# Nanobody mutations at a helical site on cingulin

A lone tryptophan marked the site on the target, cingulin from Limosilactobacillus equigenerosi, where it lay among hydrophobic and charged residues on a helical surface. All structures and binding outcomes described here came from computation, and none was measured.

Target sequence: MDKSELQQVQAALASEKEAYQKENQRVKDVLEEMVSVRNQLHDDYEGILDNTLALLTDEEDAELRKLAIQKYEQADSELMEGYRSAFSKTMDEWEDFKVTSRRKQAKLEDQIMTLKRKEK

Starting nanobody: QVQLVESGGGLVQPGGSLRLSCAASGFTVSDYTMAWFRQAPGKEREGVSWLLGSVGLTTYVDSVKDRFTISRHNANNTVYLQMNMLKPEDTAIYYCAASRRHLGFLSGEYYDYWGQGTQVTVSS

This is the structural model for those sequences.
Amino acid sequence: MDKSELQQVQAALASEKEAYQKENQRVKDVLEEMVSVRNQLHDDYEGILDNTLALLTDEEDAELRKLAIQKYEQADSELMEGYRSAFSKTMDEWEDFKVTSRRKQAKLEDQIMTLKRKEK
Amino acid sequence: QVQLVESGGGLVQPGGSLRLSCAASGFTVSDYTMAWFRQAPGKEREGVSWLLGSVGLTTYVDSVKDRFTISRHNANNTVYLQMNMLKPEDTAIYYCAASRRHLGFLSGEYYDYWGQGTQVTVSS
């Protein structure tokens, strides 16, 4: 029946909108975890450096202090690069999902318009 | 032509609130990572808050977490920074910035567009 077909397409649109919101939230949760992990590792690296420098307070320790700072900076830089790469990849996947989902919704909206015209 | 215009700065007592606005033209704010930076006298400019494109994730530097809220209004293409429980150490020039890269904690060198800044002063 015409109303059953219209109701089916309307339900499909509602389902796609729900899937869009669920995927948006899933991506936010993944990105928030990446932020949390990056922050925790950065804090851990900074704590290790601080503890090391607290033990290297004499003038004769100057070269060891420089080495410790250099190793910290290298580790933190590698952390940021890994974070940046993973974060960017996830954002690209979200963009692809968004484009596909919006296209599906537009097609369903067009179908609803067509079916409503046929009812009158 | 791209333009970012900040407003809403001023003088406020400790514990007070301010809302900064960043009106954007020439691009759509939901397509970019919008960020607030600040620069206190004698200090390096630092990132404060980020709002990441259409995904809508927000991030904050630890010192403002739970006190500041970044948001946007797509209908007027404007980004906001709600600043609550303000402290003297929040005193700075606040800048709105936009980047094509969608990443929290990006340093200023990754930002394509900048506003002129708005002064926030927290003093009794």

Numbering is sequential along each chain, with no antibody scheme applied. The starting binder faced target W94 with CDR2, while CDR3 lay against target R84 and M91. Each design was compared with the parent sequence, meaning the best design up to that point.

## L52D

Binder L52, in CDR2, packed against target F87. In terms of binding, L52D was predicted to be inferior to the parent sequence. No reliable pose emerged, possibly because a charged carboxylate is a poor partner for an aromatic face.

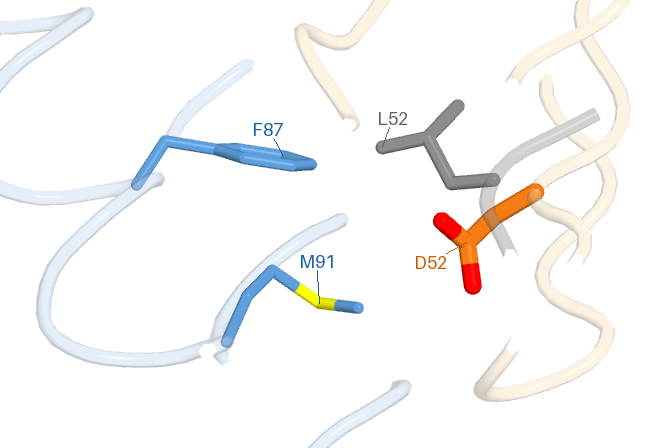
L52D beside target F87 and M91, with the old side chain gray, the new one orange and target residues blue. Dashes in these pictures mark polar contacts in a single prediction; the text counts only contacts that most of the models share.

## L103P

In CDR3, L103 rested on target R84. The computed verdict on L103P was essentially unchanged binding, and the parent was kept. Proline only grazed target Y83, suggesting that the leucine contact contributed little.

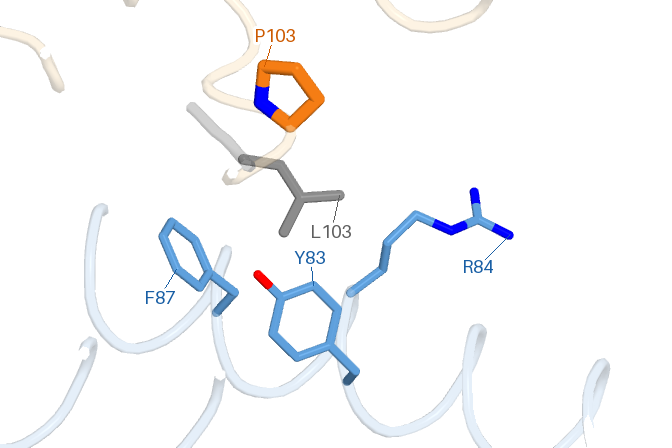
L103P with target Y83, R84 and F87.

## G104S

Neighboring G104 made marginal contact with target Y83. Applied to the parent sequence, G104S was binding-neutral in the model and was not retained. A backbone hydrogen bond to Y83 appeared while binder Y110 lost its bond to target R84, perhaps an even exchange.

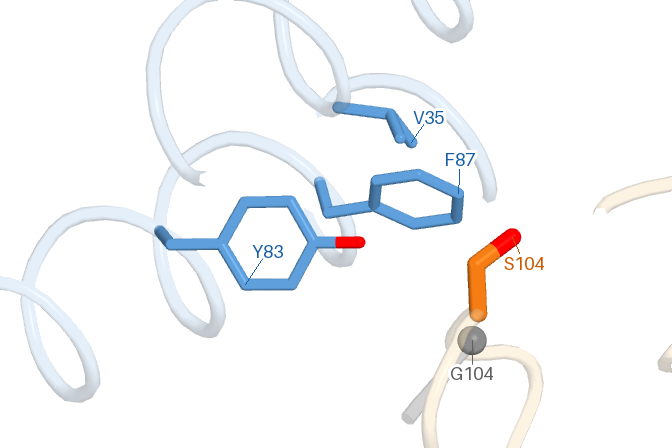
G104S with target V35, Y83 and F87.

## G56D/G104D

G56 in CDR2 brushed target K28, and G104 brushed target Y83. In predicted binding, G56D/G104D was an improvement and became the parent sequence. D56 made a backbone hydrogen bond to K28, and D104 formed salt bridges with target R38 and R84. Binder S54 also gained backbone bonds to target W94 and K98. Both acids plausibly suited their basic surroundings, but neither could be credited alone.

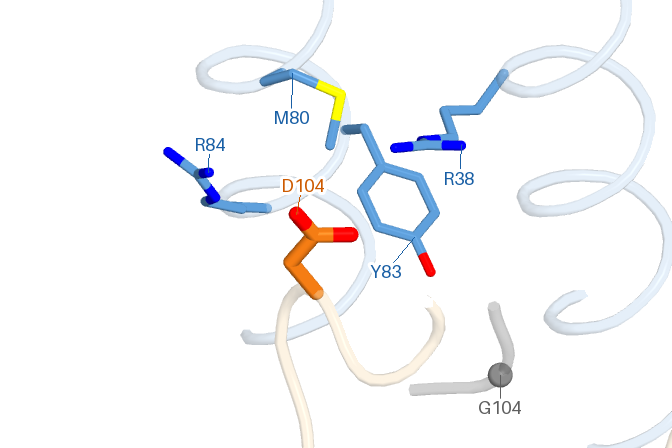
G104D with target R38, M80, Y83 and R84, the old binder laid onto the new pose.

## S54D

S54, in CDR2, made backbone hydrogen bonds to target W94 and K98, and further bonds to E95 and K98. S54D presumably made the binder weaker than the parent sequence. The model found no dependable pose, and repulsion from target E95 was one possible cause.

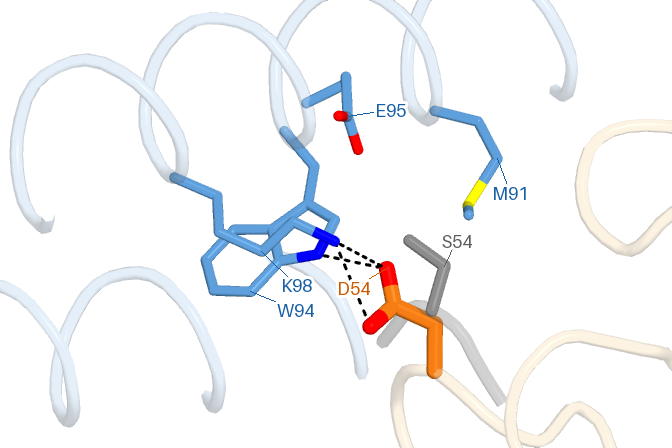
S54D with target M91, W94, E95 and K98.

## D104Y

Binder D104 paired with target R38 and R84. The verdict on D104Y was sharply reduced predicted binding. The complex could not be placed with confidence. Tyrosine removed the charge complementing both arginines and may also have been too bulky.

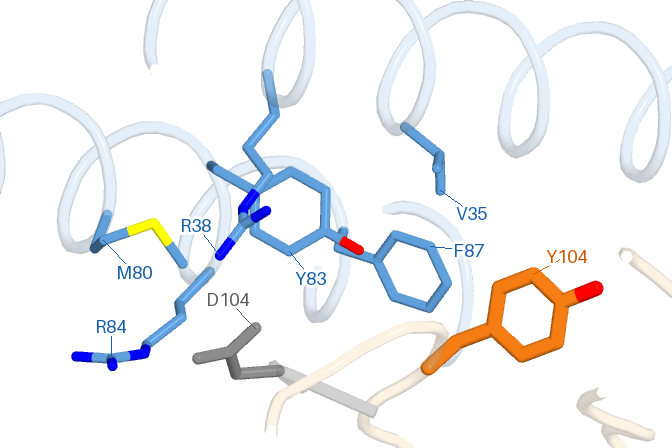
D104Y laid onto the earlier pose, with target R38, Y83, R84 and F87.

## L57F

L57, in CDR2, lay against target K28 and E32. In the model, L57F strongly favored binding, and it was carried forward. Phenylalanine kept both contacts and added target L31, which binder V55 relinquished, while binder L106 gained packing on target V35. The broad ring probably covered L31 and the aliphatic stems of its charged neighbors more fully.

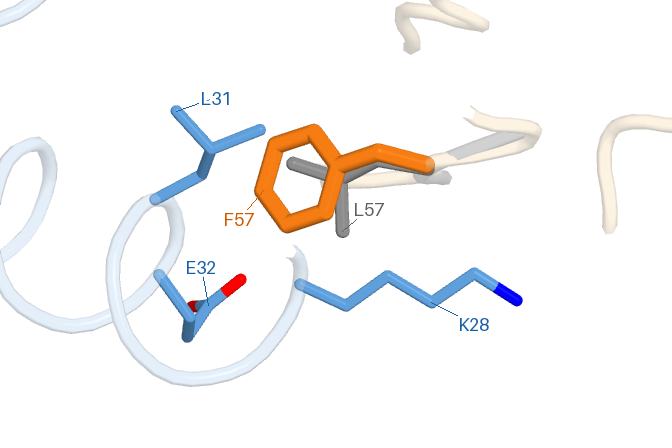
L57F with target K28, L31 and E32.

## S54D in the F57 background

In the updated parent, binder S54 hydrogen-bonded to target W94, E95 and K98. Here S54D was a large step backward in computed binding. Aspartate formed salt bridges with target K98 and R102, but the serine's hydrogen bonds were gone, and binder F105 and L106 left target V35. The new charge pairs apparently could not compensate for the disturbed fit near E95.

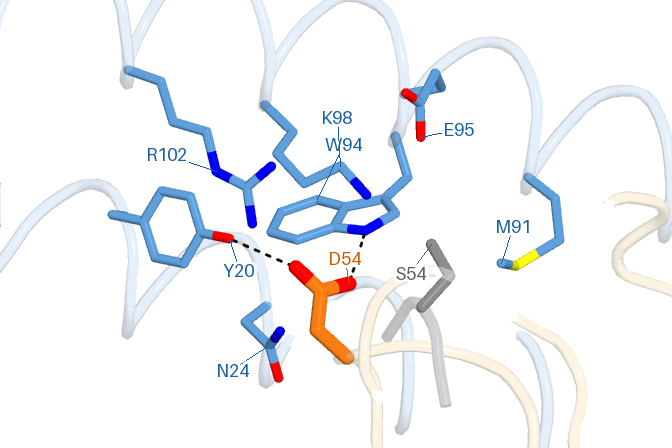
S54D with target W94, E95, K98 and R102.

## V55S

V55, in CDR2, packed on target V27, M91 and W94, with a backbone hydrogen bond to N24. V55S was predicted to leave the binder inferior to the parent sequence. Serine preserved the N24 bond and W94 contact but lost V27 and M91, and binder F105 and L106 again left target V35. A small polar group probably underfilled this hydrophobic recess.

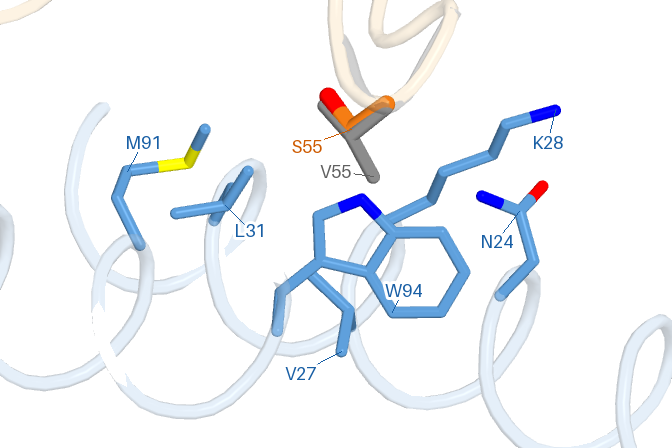
V55S with target N24, V27, M91 and W94.

## D104T/F105L

In CDR3, D104 bridged target R38 and R84, while F105 packed on target V35 and F87. The modelled verdict on D104T/F105L was greatly reduced binding. T104 hydrogen-bonded to target Y83 in place of the salt bridges, and L105 held no stable contact. Losing the charge, the aromatic ring or both could have been responsible.

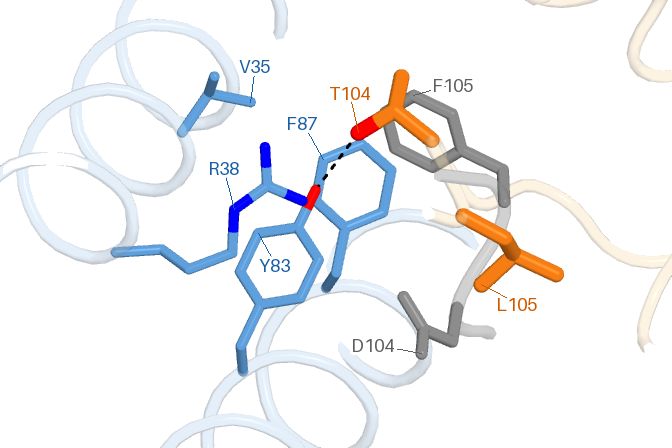
D104T/F105L with target V35, R38, Y83 and F87, the old binder laid onto the new pose.

## D56L/L103W

Binder D56 made a backbone hydrogen bond to target K28, and L103 lightly touched target Y83, R84, F87 and S88. Applied to the parent sequence, D56L/L103W strongly disfavored predicted binding. W103 packed on target S88 and M91, but L56 only skimmed K28, F57 lost that lysine, and D104 lost its bridge to target R38. Either mutation might have shifted the loops.

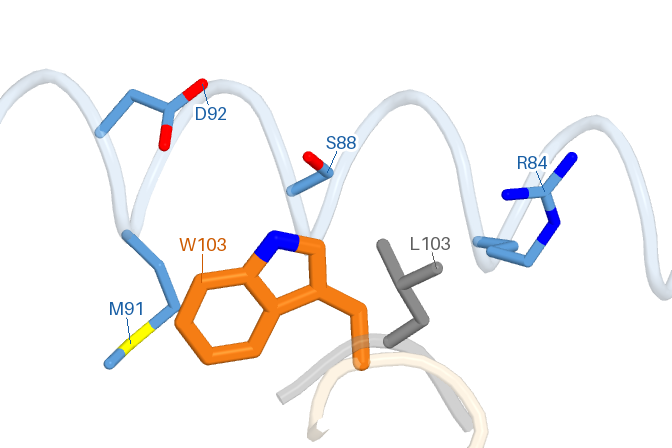
L103W with target R84, S88, M91 and D92.

## H102S

Binder H102, in CDR3, packed against target F87 and M91. In computed binding, H102S was an improvement and joined the parent sequence. Serine made only slight contact with F87, so the contacts did not explain the gain. Removing a polar ring from a hydrophobic patch may have helped.

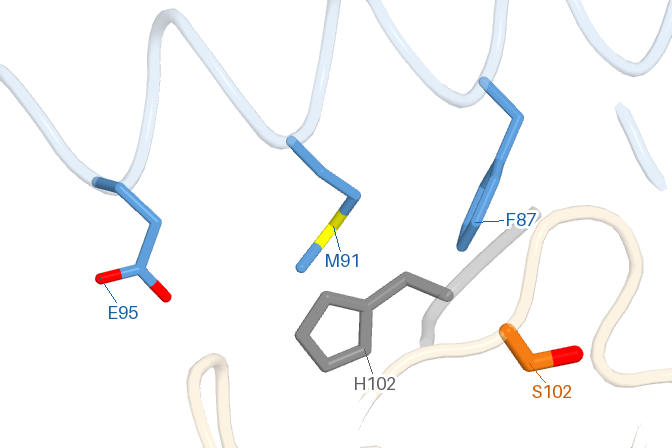
H102S with target F87, M91 and E95.

## L52N

Binder L52 still rested on target F87. L52N presumably made the binder far weaker than the parent sequence. Asparagine merely grazed target M91, while S54 lost its backbone bond to target K98, and D56 and F57 lost their hold on target K28. Together with L52D, this suggested that nonpolar packing here positions CDR2.

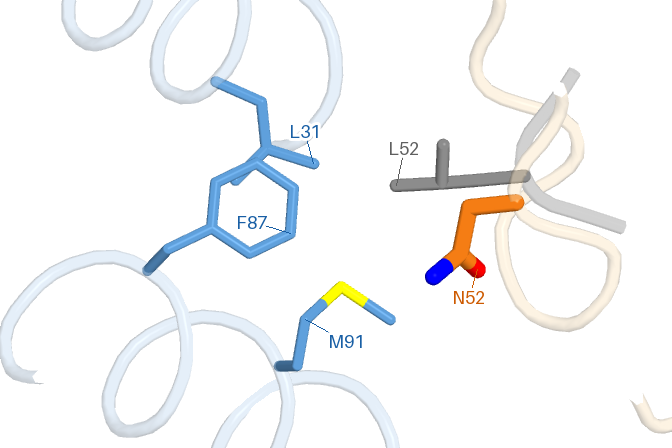
L52N with target L31, F87 and M91.

## S54Q/T59Y

Binder S54 bonded to target W94, E95 and K98, and T59, also in CDR2, scarcely reached target E32. The verdict on S54Q/T59Y was about the same predicted binding, so the parent stayed. Q54 retained only the backbone bonds, while Y59 packed on target V35 and hydrogen-bonded to N39. Binder L106 lost target V35 and R38, and D104 lost its R38 bridge. Gains and losses may have cancelled.

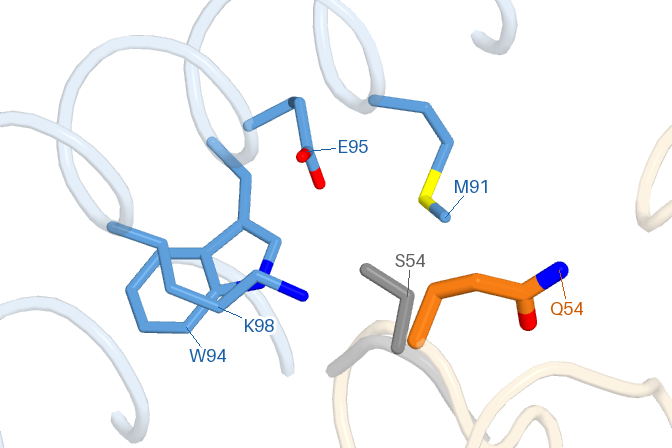
S54Q with target M91, W94, E95 and K98.

## L103I

Binder L103 now made only glancing contact with target R84 and F87. L103I was binding-neutral in the model and was not adopted. Isoleucine packed on R84, but, as with proline, this position seemed to matter little.

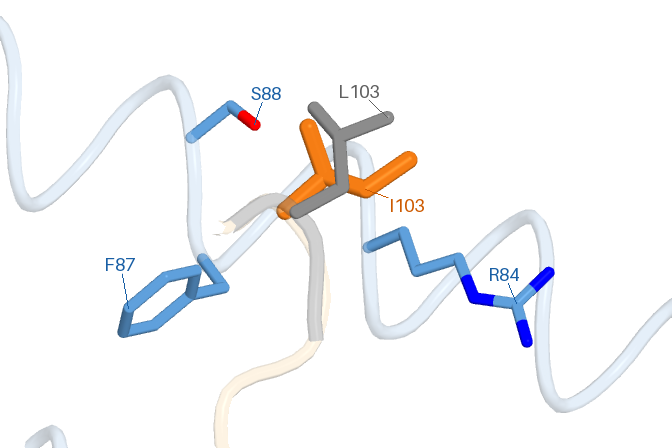
L103I with target R84, F87 and S88.

## F57T/T59P

Binder F57 covered target K28, L31 and E32, with T59 at the fringe of E32. In predicted binding, F57T/T59P was a large step backward. No trustworthy pose was obtained. Loss of the ring was a plausible cause, although proline could also have distorted the CDR2 backbone.

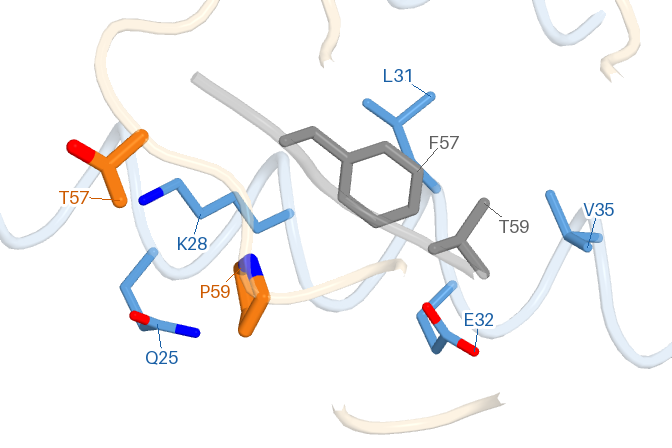
F57T/T59P laid onto the earlier pose, with target K28, L31, E32 and V35.

## V55I

Binder V55 sat against target V27, M91 and W94, its backbone bonded to N24. V55I was expected to bind less well than the parent sequence. Isoleucine added target K28 and L31 but lost M91, and the S54 side-chain bond to target W94, the D56 bond to K28 and the D104 bridge to R38 disappeared. One extra methylene may have been enough to displace the loop.

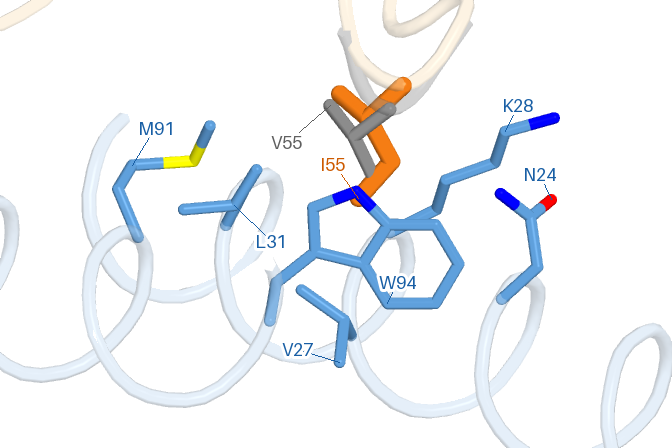
V55I with target V27, K28, L31, M91 and W94.

## The resulting design and what the target favors

The best design carried G56D/L57F/H102S/G104D. It had a confidently modelled interface and was predicted to bind far better than the starting nanobody.

Final sequence: QVQLVESGGGLVQPGGSLRLSCAASGFTVSDYTMAWFRQAPGKEREGVSWLLGSVDFTTYVDSVKDRFTISRHNANNTVYLQMNMLKPEDTAIYYCAASRRSLDFLSGEYYDYWGQGTQVTVSS

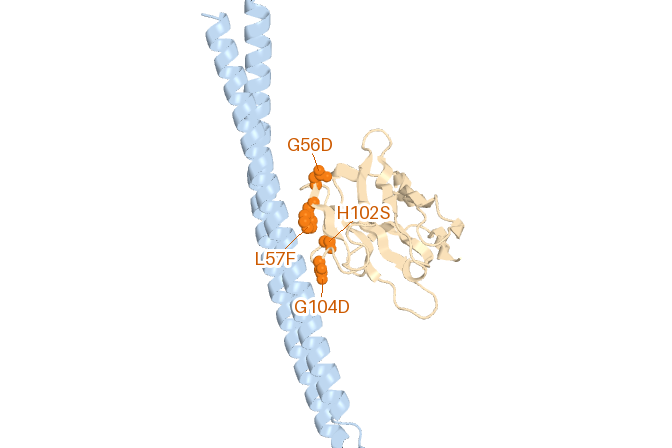
The final complex, with the target pale blue, the binder pale orange and side chains that differ from the start as orange spheres.

In CDR2, the predictions favored closely fitted hydrophobic side chains: leucine at 52 on target F87, valine at 55 among target V27, M91 and W94, and phenylalanine at 57 across target K28, L31 and E32. Serine at 54 supplied hydrogen bonds to target W94, E95 and K98. Aspartate at 56, beside K28, was part of a favorable pair but was never changed alone.

In CDR3, they favored aspartate at 104 near target R38 and R84, although the final model kept only the R38 salt bridge and packed D104 on Y83 and R84. Serine was preferred to histidine at 102, and position 103 accepted proline or isoleucine. Binder F105 and L106 covered target V35, and binder R101 paired with target D92, but their individual contributions were not tested.

The predictions argued against polar residues at 52, aspartate at 54, serine or isoleucine at 55, and tyrosine at 104. New salt bridges or extra packing did not ensure better predicted binding when established contacts were lost elsewhere.